Mutating a nanobody against a Solanoideae HMG1/2-like protein

The target is a putative HMG1/2-like protein from Solanoideae, possibly just one domain of it: MKKKVPGLKELRRLARGLDIPKRPTSAYFIFMEEFRKQFRELNPSIKSIAVVGKAGGSKWKQMLDAEKAPYIAEEEKRKLEYAKRMNAYNRRVAVVDAEQQESDESRSRV

Starting nanobody, numbered sequentially along the chain: QVQLVETGGGLVQPGGSLRLSCTASGFSIELFNLTWYRQAPGKQRELVAVIRSSLGRTNYTDSVRGRFTISRDNTKNMVYLQMNSLKPEDTAVYYCNVGELDSWGQGTQVTVSS

Structure prediction before any mutation:
Amino acid sequence: MKKKVPGLKELRRLARGLDIPKRPTSAYFIFMEEFRKQFRELNPSIKSIAVVGKAGGSKWKQMLDAEKAPYIAEEEKRKLEYAKRMNAYNRRVAVVDAEQQESDESRSRV
Amino acid sequence: QVQLVETGGGLVQPGGSLRLSCTASGFSIELFNLTWYRQAPGKQRELVAVIRSSLGRTNYTDSVRGRFTISRDNTKNMVYLQMNSLKPEDTAVYYCNVGELDSWGQGTQVTVSS
């Protein structure tokens, strides 16, 4: 899918410091962050990203649901936080767009 | 450097037992799956047993299930294969393997002969 060029309203929002919240990472990537730390502590001489990824991916696939549960719970928590941040962003966008519309109309009187 | 060294092979009579050991150096085995393979003369290398990093779960090829036991000792950095009720069909070179590192030992010969 081609990257969309932002319109004037979107550029104005960005200029006013309204950044869209980033989507949360998956349970697997939350697990991998912890796994990489543990791997570095146990195997400081192994620098290969591919080896670390294969070991972590293999462990994740073999883990029981009970073992995955803390990472899935953290993913769900981050999804809820994202939803709240997205709602706040949308409300601020509406205020900023209304303020810009009022300013544009005031400037055109002259 | 990563290294695996197998020991404990030998000549044994049918019905006998052997314990193979694999010593790992240059890395910690704790977060890796560990596998024993074997290769009989004229045959392709075959999986014998696996012990996983998660909860120490194990799996075996059908021909050795109930006779062989794989285990690991993360503190000694070793993996073992206890081989009981040995049969002539178990005659092979046995290899320790860490697939994530594409790492193999040199193998240890097990010969079961009357």

Every structure here, and every gain, loss or lack of change, was computed rather than measured.

Step 1. S54Y in CDR2 was predicted to be harmful relative to the starting design, which remained the baseline. The serine had hydrogen-bonded to target E67. Tyrosine kept a bond to that residue and also lay against target K59, Q62 and M63. However, binder L55 lost its contact with target E67, and binder E100 lost its contact with target A55, so the ring may have made room for itself at the expense of other positions.

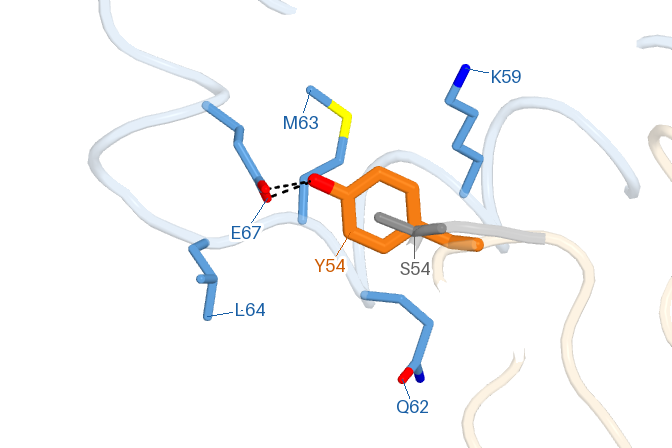
Binder mutation S54Y near target K59, Q62, M63 and E67, with the old side chain in gray, the new one in orange and target residues in blue. Dashes in these pictures mark polar contacts in a single prediction; the text counts only contacts that most of the models share.

Step 2. L101A in CDR3 brought a large predicted loss and was dropped. The leucine had rested against target V51, and with alanine the model could not place the nanobody reliably. A lone methyl group probably fell short of this hydrophobic contact.

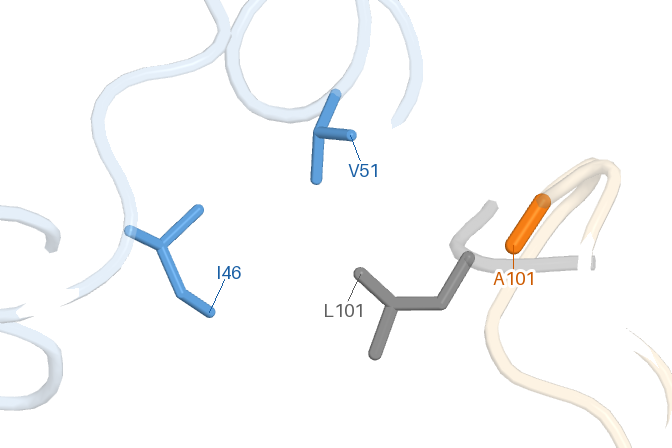
Binder mutation L101A, with target I46 and V51.

Step 3. With E100K, the nanobody was far less likely to bind, by the model. The CDR3 glutamate had sat against target K54 and A55, whereas the variant had no dependable binding position. Putting a positive charge beside a target lysine plausibly introduced repulsion, and the glutamate was retained.

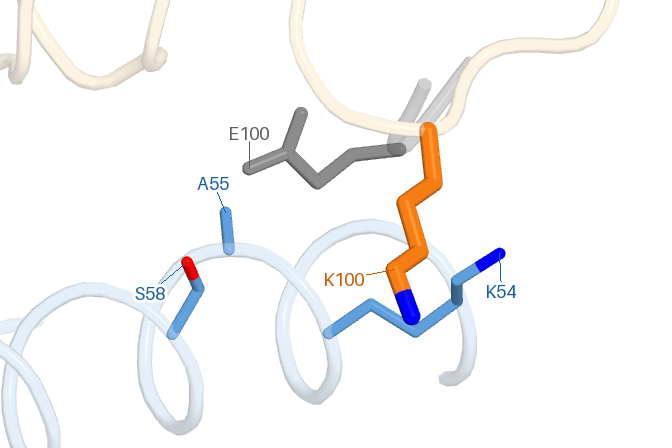
Binder mutation E100K overlaid on the earlier pose, with target K54, A55 and S58.

Step 4. L31Y in CDR1 was predicted to be very harmful. The leucine had nestled among F35, Q38, F39 and L42 on a target helix, a largely hydrophobic patch. No convincing complex emerged with tyrosine, whose rigid ring and polar hydroxyl may have been a poor match for the space a branched aliphatic side chain had filled.

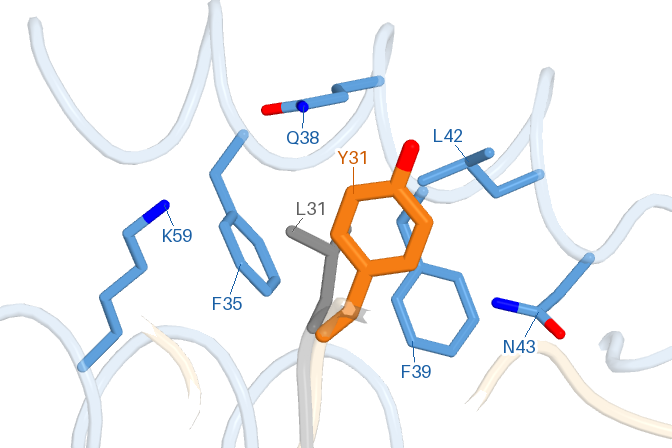
Binder mutation L31Y overlaid on the earlier pose, with target F35, Q38, F39 and L42.

Step 5. E30N/E100I gave a large predicted loss. In the baseline, binder E30 touched target L42 and binder E100 touched target K54 and A55, but the variant's placement was too uncertain to read contacts from. Removing the acid near the target lysine could have mattered, although the effects of the two mutations could not be separated.

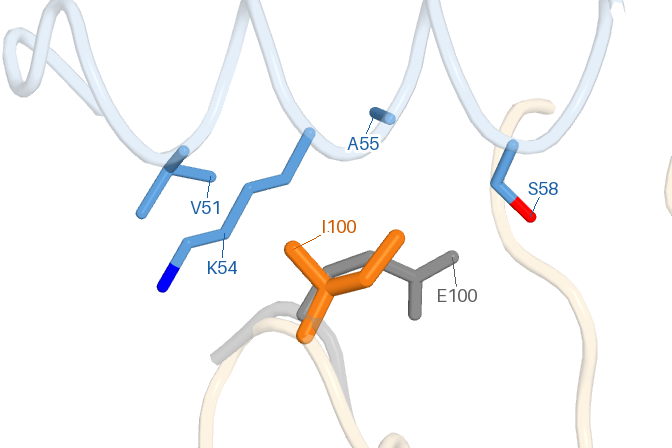
The E100I mutation of this pair, with target V51, K54, A55 and S58.

Step 6. L55Y/L101S left the nanobody much less likely to bind, by the model, and was discarded. Binder L55 in CDR2 had leaned on target E67, and binder L101 on target V51. The pair yielded no trustworthy pose. Given the alanine result, a small polar serine at 101 was a reasonable suspect, but the tyrosine was never tested alone.

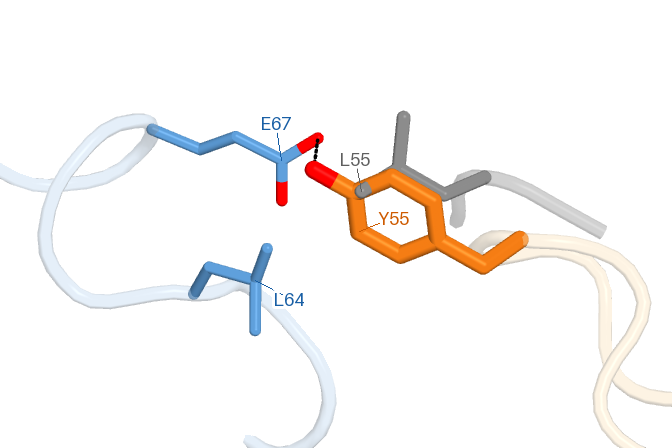
The L55Y mutation of this pair, with target L64 and E67.

Step 7. L31G/R57N was predicted to be strongly harmful. Glycine removed the side chain that had filled the target's F35, Q38, F39 and L42 patch, while asparagine shortened the CDR2 arginine that had reached target L64. The model settled on no clear arrangement, and either loss of packing could have contributed.

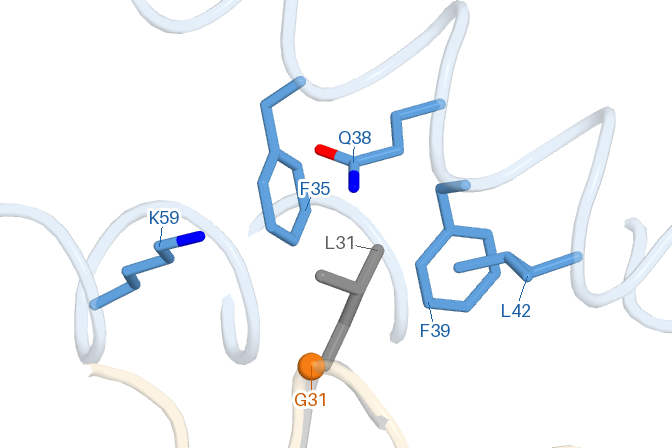
The L31G mutation of this pair overlaid on the earlier pose, with target F35, Q38, F39 and L42.

Step 8. For F32Y/S54D, the result was a large predicted loss, with no reliable complex to inspect. Binder F32 in CDR1 had contacted target F39, V51 and A55, a nonpolar setting where an added hydroxyl might lack a partner. Aspartate at 54 placed an acid where serine had bonded to target E67, inviting repulsion. Both explanations were plausible, and neither was isolated.

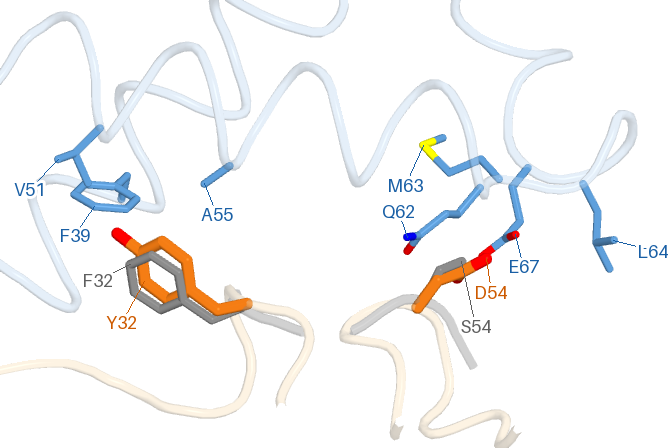
Binder mutations F32Y/S54D overlaid on the earlier pose, with target F39, V51, A55 and E67.

Step 9. S28D/L31F made binding far less likely, by the model. Binder S28 in CDR1 had touched target L42 and formed a backbone hydrogen bond to target N43, close to the patch occupied by binder L31. The variant could not be positioned with confidence. Phenylalanine lacks tyrosine's hydroxyl, so ring shape may have been a problem at 31, though the new charge at 28 clouded that reading.

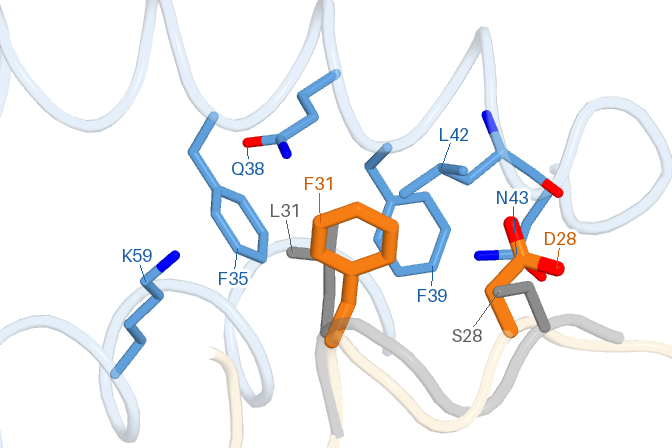
Binder mutations S28D/L31F overlaid on the earlier pose, with target F35, F39, L42 and N43.

Step 10. L55K was predicted to be harmless, ranking about level with the baseline, and was not carried forward. Lysine lay against target E67 much as leucine had. The opposite charges looked like a natural match, but no salt bridge appeared, which suggested that this contact did not depend closely on side-chain chemistry.

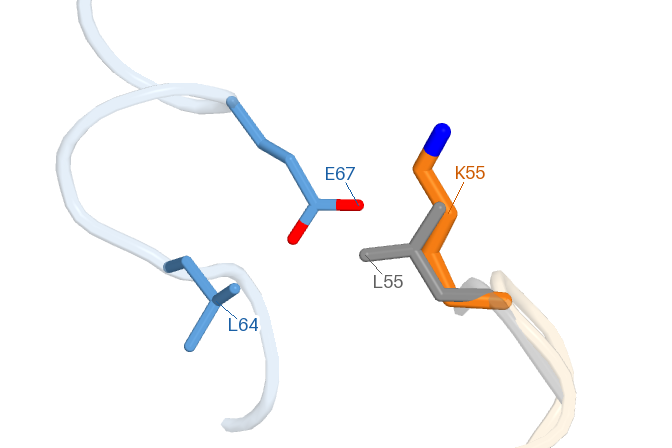
Binder mutation L55K, with target L64 and E67.

Step 11. L101R produced a large predicted loss. Arginine had ample length to replace the leucine beside target V51, yet the model found no credible pose for it. Together with the alanine and serine variants, this suggested that the position needed both bulk and nonpolar character.

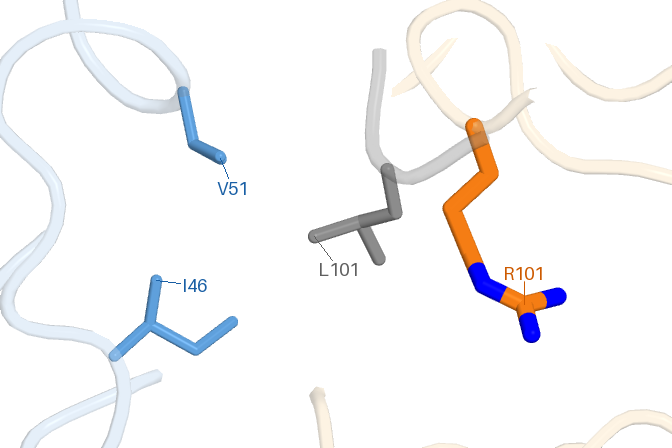
Binder mutation L101R overlaid on the earlier pose, with target I46 and V51.

Step 12. F27I in CDR1 was predicted to be neutral, so the starting design stayed the baseline. The phenylalanine had only grazed target N43 and I46, while isoleucine met target F39 in a shifted pose. The backbone of binder L31 gained a hydrogen bond to target K59, and binder R52 traded its packing on target Q62 for a bond to that residue's backbone and contact with target L64. Meanwhile, binder F32 left target V51 and binder N33 lost its bond to target S58. These changes apparently balanced out.

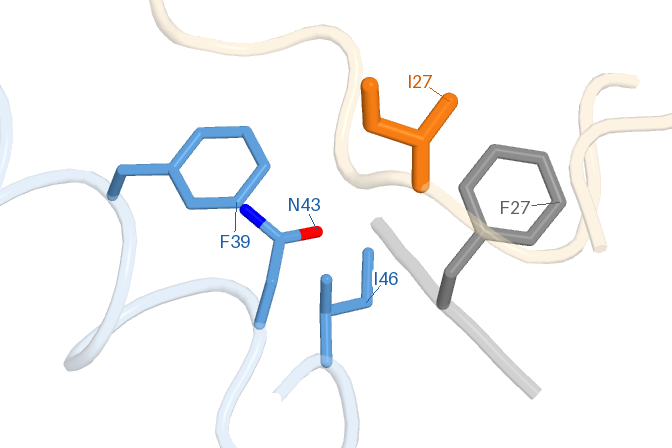
Binder mutation F27I, with target F39, N43 and I46.

Step 13. With N33I in CDR1, the nanobody was less likely to bind, by the model. Asparagine had hydrogen-bonded to target S58, whereas isoleucine could only press against S58 and Q62 of the target. A branched, greasy side chain may have suited these polar neighbours poorly. The missing bond alone was a weak explanation, since it had also disappeared in step 12 without a net cost.

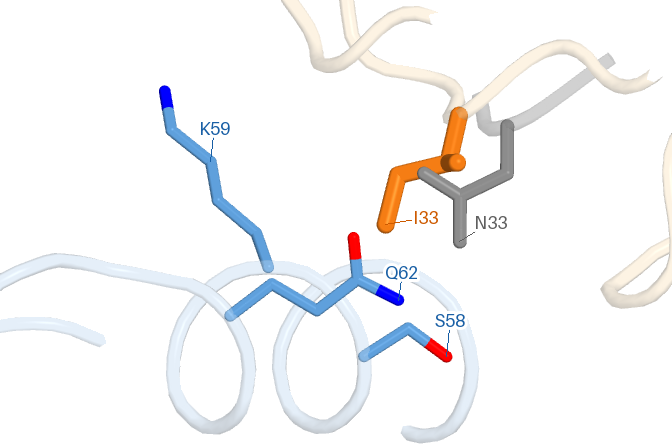
Binder mutation N33I, with target S58, K59 and Q62.

Step 14. S28T/N33H was a predicted loss and was not kept. Threonine preserved the serine's contacts with target L42 and N43 and added a hydrogen bond to the backbone of target L42. Histidine still bonded to target S58. The contact that vanished was between binder F32 and target V51, but that had also happened in step 12, so the contacts did not readily explain the result.

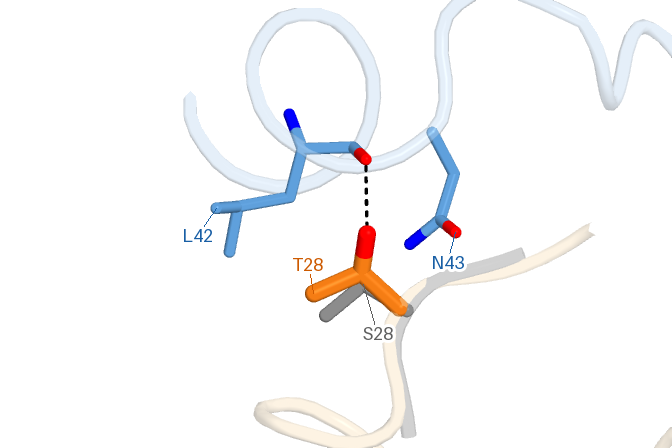
The S28T mutation of this pair, with target L42 and N43.

Step 15. L31P/L55G was predicted to be harmful, though less so than the earlier variants involving position 31. Proline still touched target F35 and F39 but no longer reached Q38 or L42, and glycine at 55 gave up the contact with target E67. New contacts from binder F32 to target I46 and from binder S54 to target K59 apparently did not compensate for the pair's reduced packing.

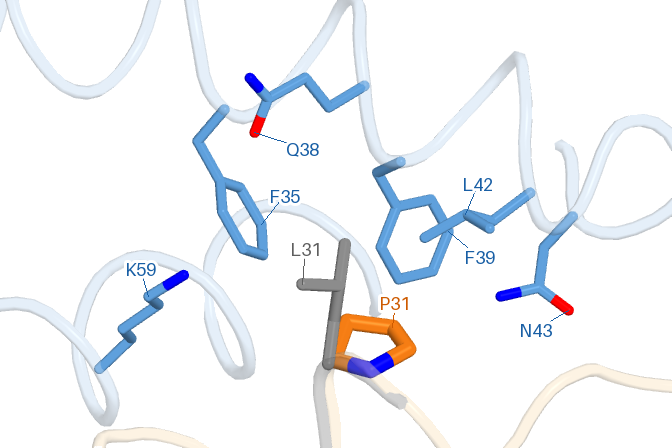
The L31P mutation of this pair, with target F35, Q38, F39 and L42.

Step 16. S54L came out as a large predicted loss, and the model could not establish where the variant sat. Leucine had no side-chain group to replace the serine's hydrogen bond to target E67. Tyrosine had kept that bond and suffered less, which was consistent with a preference for a hydroxyl here, ideally on a small side chain.

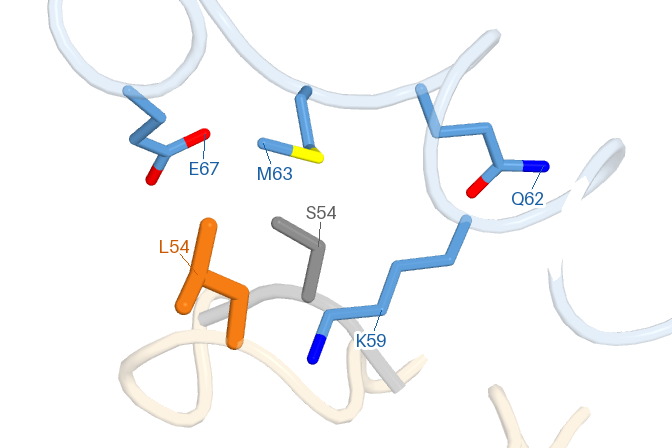
Binder mutation S54L, with target K59, Q62, M63 and E67.

Step 17. L31H/E100W lowered the likelihood of binding, by the model, leaving the baseline unchanged. The nanobody adopted a different pose. Histidine at 31 merely brushed target Q38 and E41, while tryptophan at 100 moved from the glutamate's site by target K54 and A55 to lie against target F31, E34, F35, Q38 and K59. The indole thus took over part of the leucine's old patch, but broad contact by one residue did not make a better interface overall.

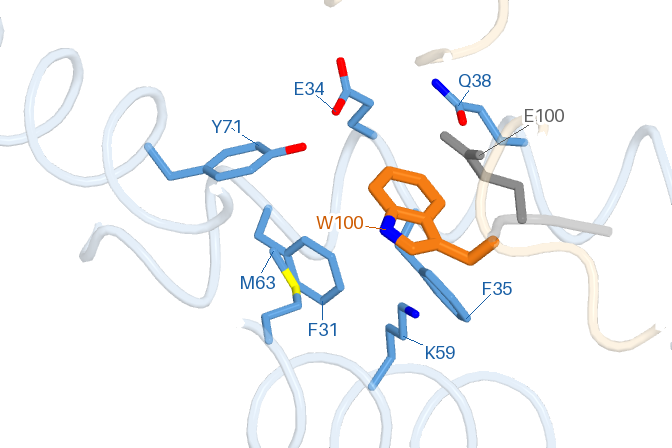
The E100W mutation of this pair, with the old binder overlaid on the new pose and target F31, E34, F35, Q38 and K59 shown.

Step 18. G26H/E30K in CDR1 was predicted to be helpful and became the new baseline. Histidine only skimmed target S45 and I46, where glycine had skimmed S45, and lysine touched target L42 as glutamate had. The pose shifted, giving hydrogen bonds from the backbone of binder L31 to target K59 and from binder R52 to the backbone of target Q62. Binder R52 also reached target L64. Binder F32 lost target V51 and A55, and binder N33 lost its bond to target S58. A similar shift had been neutral in step 12, so the contacts did not fully explain the gain, and neither mutation could be credited alone.

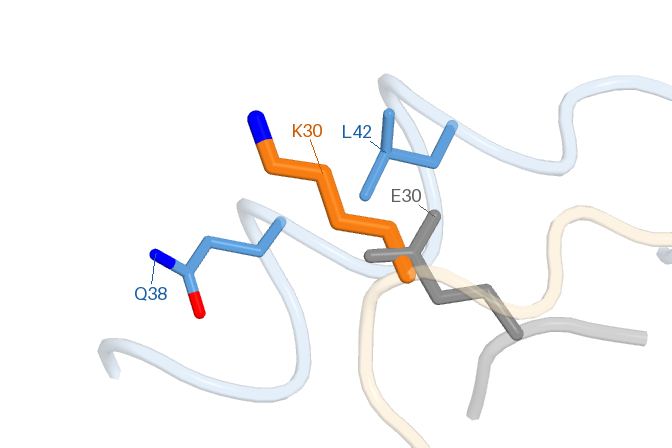
The E30K mutation of this pair, with target Q38 and L42.

Step 19. F27W, made on the G26H/E30K baseline, was a predicted gain and was kept. Where phenylalanine had scarcely met target N43 and I46, tryptophan settled against target F39, I46 and V51. Binder F32 regained target A55, and the backbones of binder G99 and E100 formed hydrogen bonds to target Q62 and S58 respectively, although binder R52 lost its packing against target E67. The large indole probably bridged a hydrophobic surface that phenylalanine had hardly reached and that isoleucine, on the earlier baseline, had only partly covered.

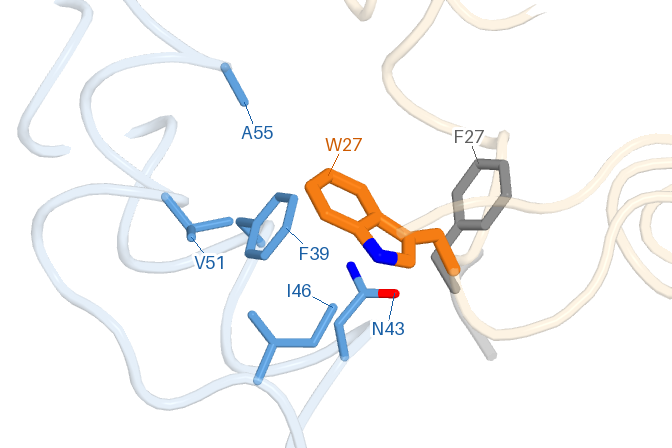
Binder mutation F27W, with target F39, I46, V51 and A55.

The best design was G26H/F27W/E30K, which the model rated far more likely to bind than the start, with moderate confidence in the interface. Its sequence was: QVQLVETGGGLVQPGGSLRLSCTASHWSIKLFNLTWYRQAPGKQRELVAVIRSSLGRTNYTDSVRGRFTISRDNTKNMVYLQMNSLKPEDTAVYYCNVGELDSWGQGTQVTVSS

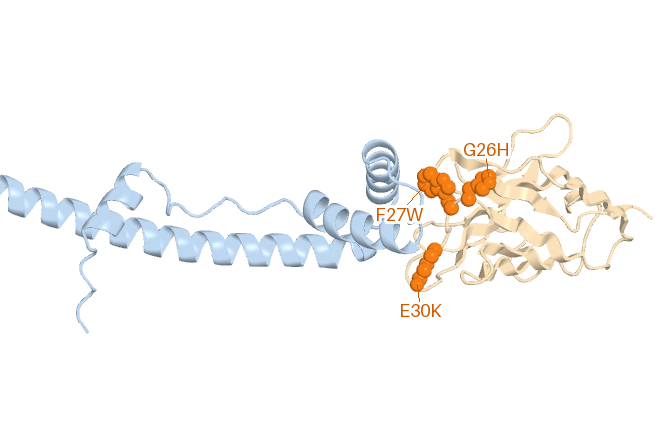
The whole final complex, with the target in pale blue, the binder in pale orange and the side chains that differ from the start as orange spheres.

For this target, the predictions favored well-fitted hydrophobic side chains over the surface formed by its F35, F39, L42, I46, V51 and A55. On the binder, that meant a large aromatic tryptophan at 27, leucine at 31, phenylalanine at 32 and leucine at 101, which ended up against target A55. Every variant that replaced L31 or L101 fared worse, while the evidence for F32 was thinner because it was only changed in a pair. H26 and K30 were favored together, with their separate roles unresolved.

The neighbouring polar surface was best matched by hydrogen bonds and complementary charge. In the final model, binder E100 formed a salt bridge with target K59, and binder R52 formed one with target E67 while also bonding to the backbone of target Q62. Binder S53 bonded to target K59, and the small S54 lay against target E67. Backbone hydrogen bonds from binder S28, L31, G99 and E100 supported these side-chain contacts.

The predictions argued against shrinking L101 or making it charged, putting tyrosine at 31, reversing the charge at 100, adding bulk at 54 and placing isoleucine at 33. Position 55 tolerated lysine. Extra contacts at a mutated residue did not reliably bring a predicted gain, so each mutation had to be judged by its effect on the whole interface.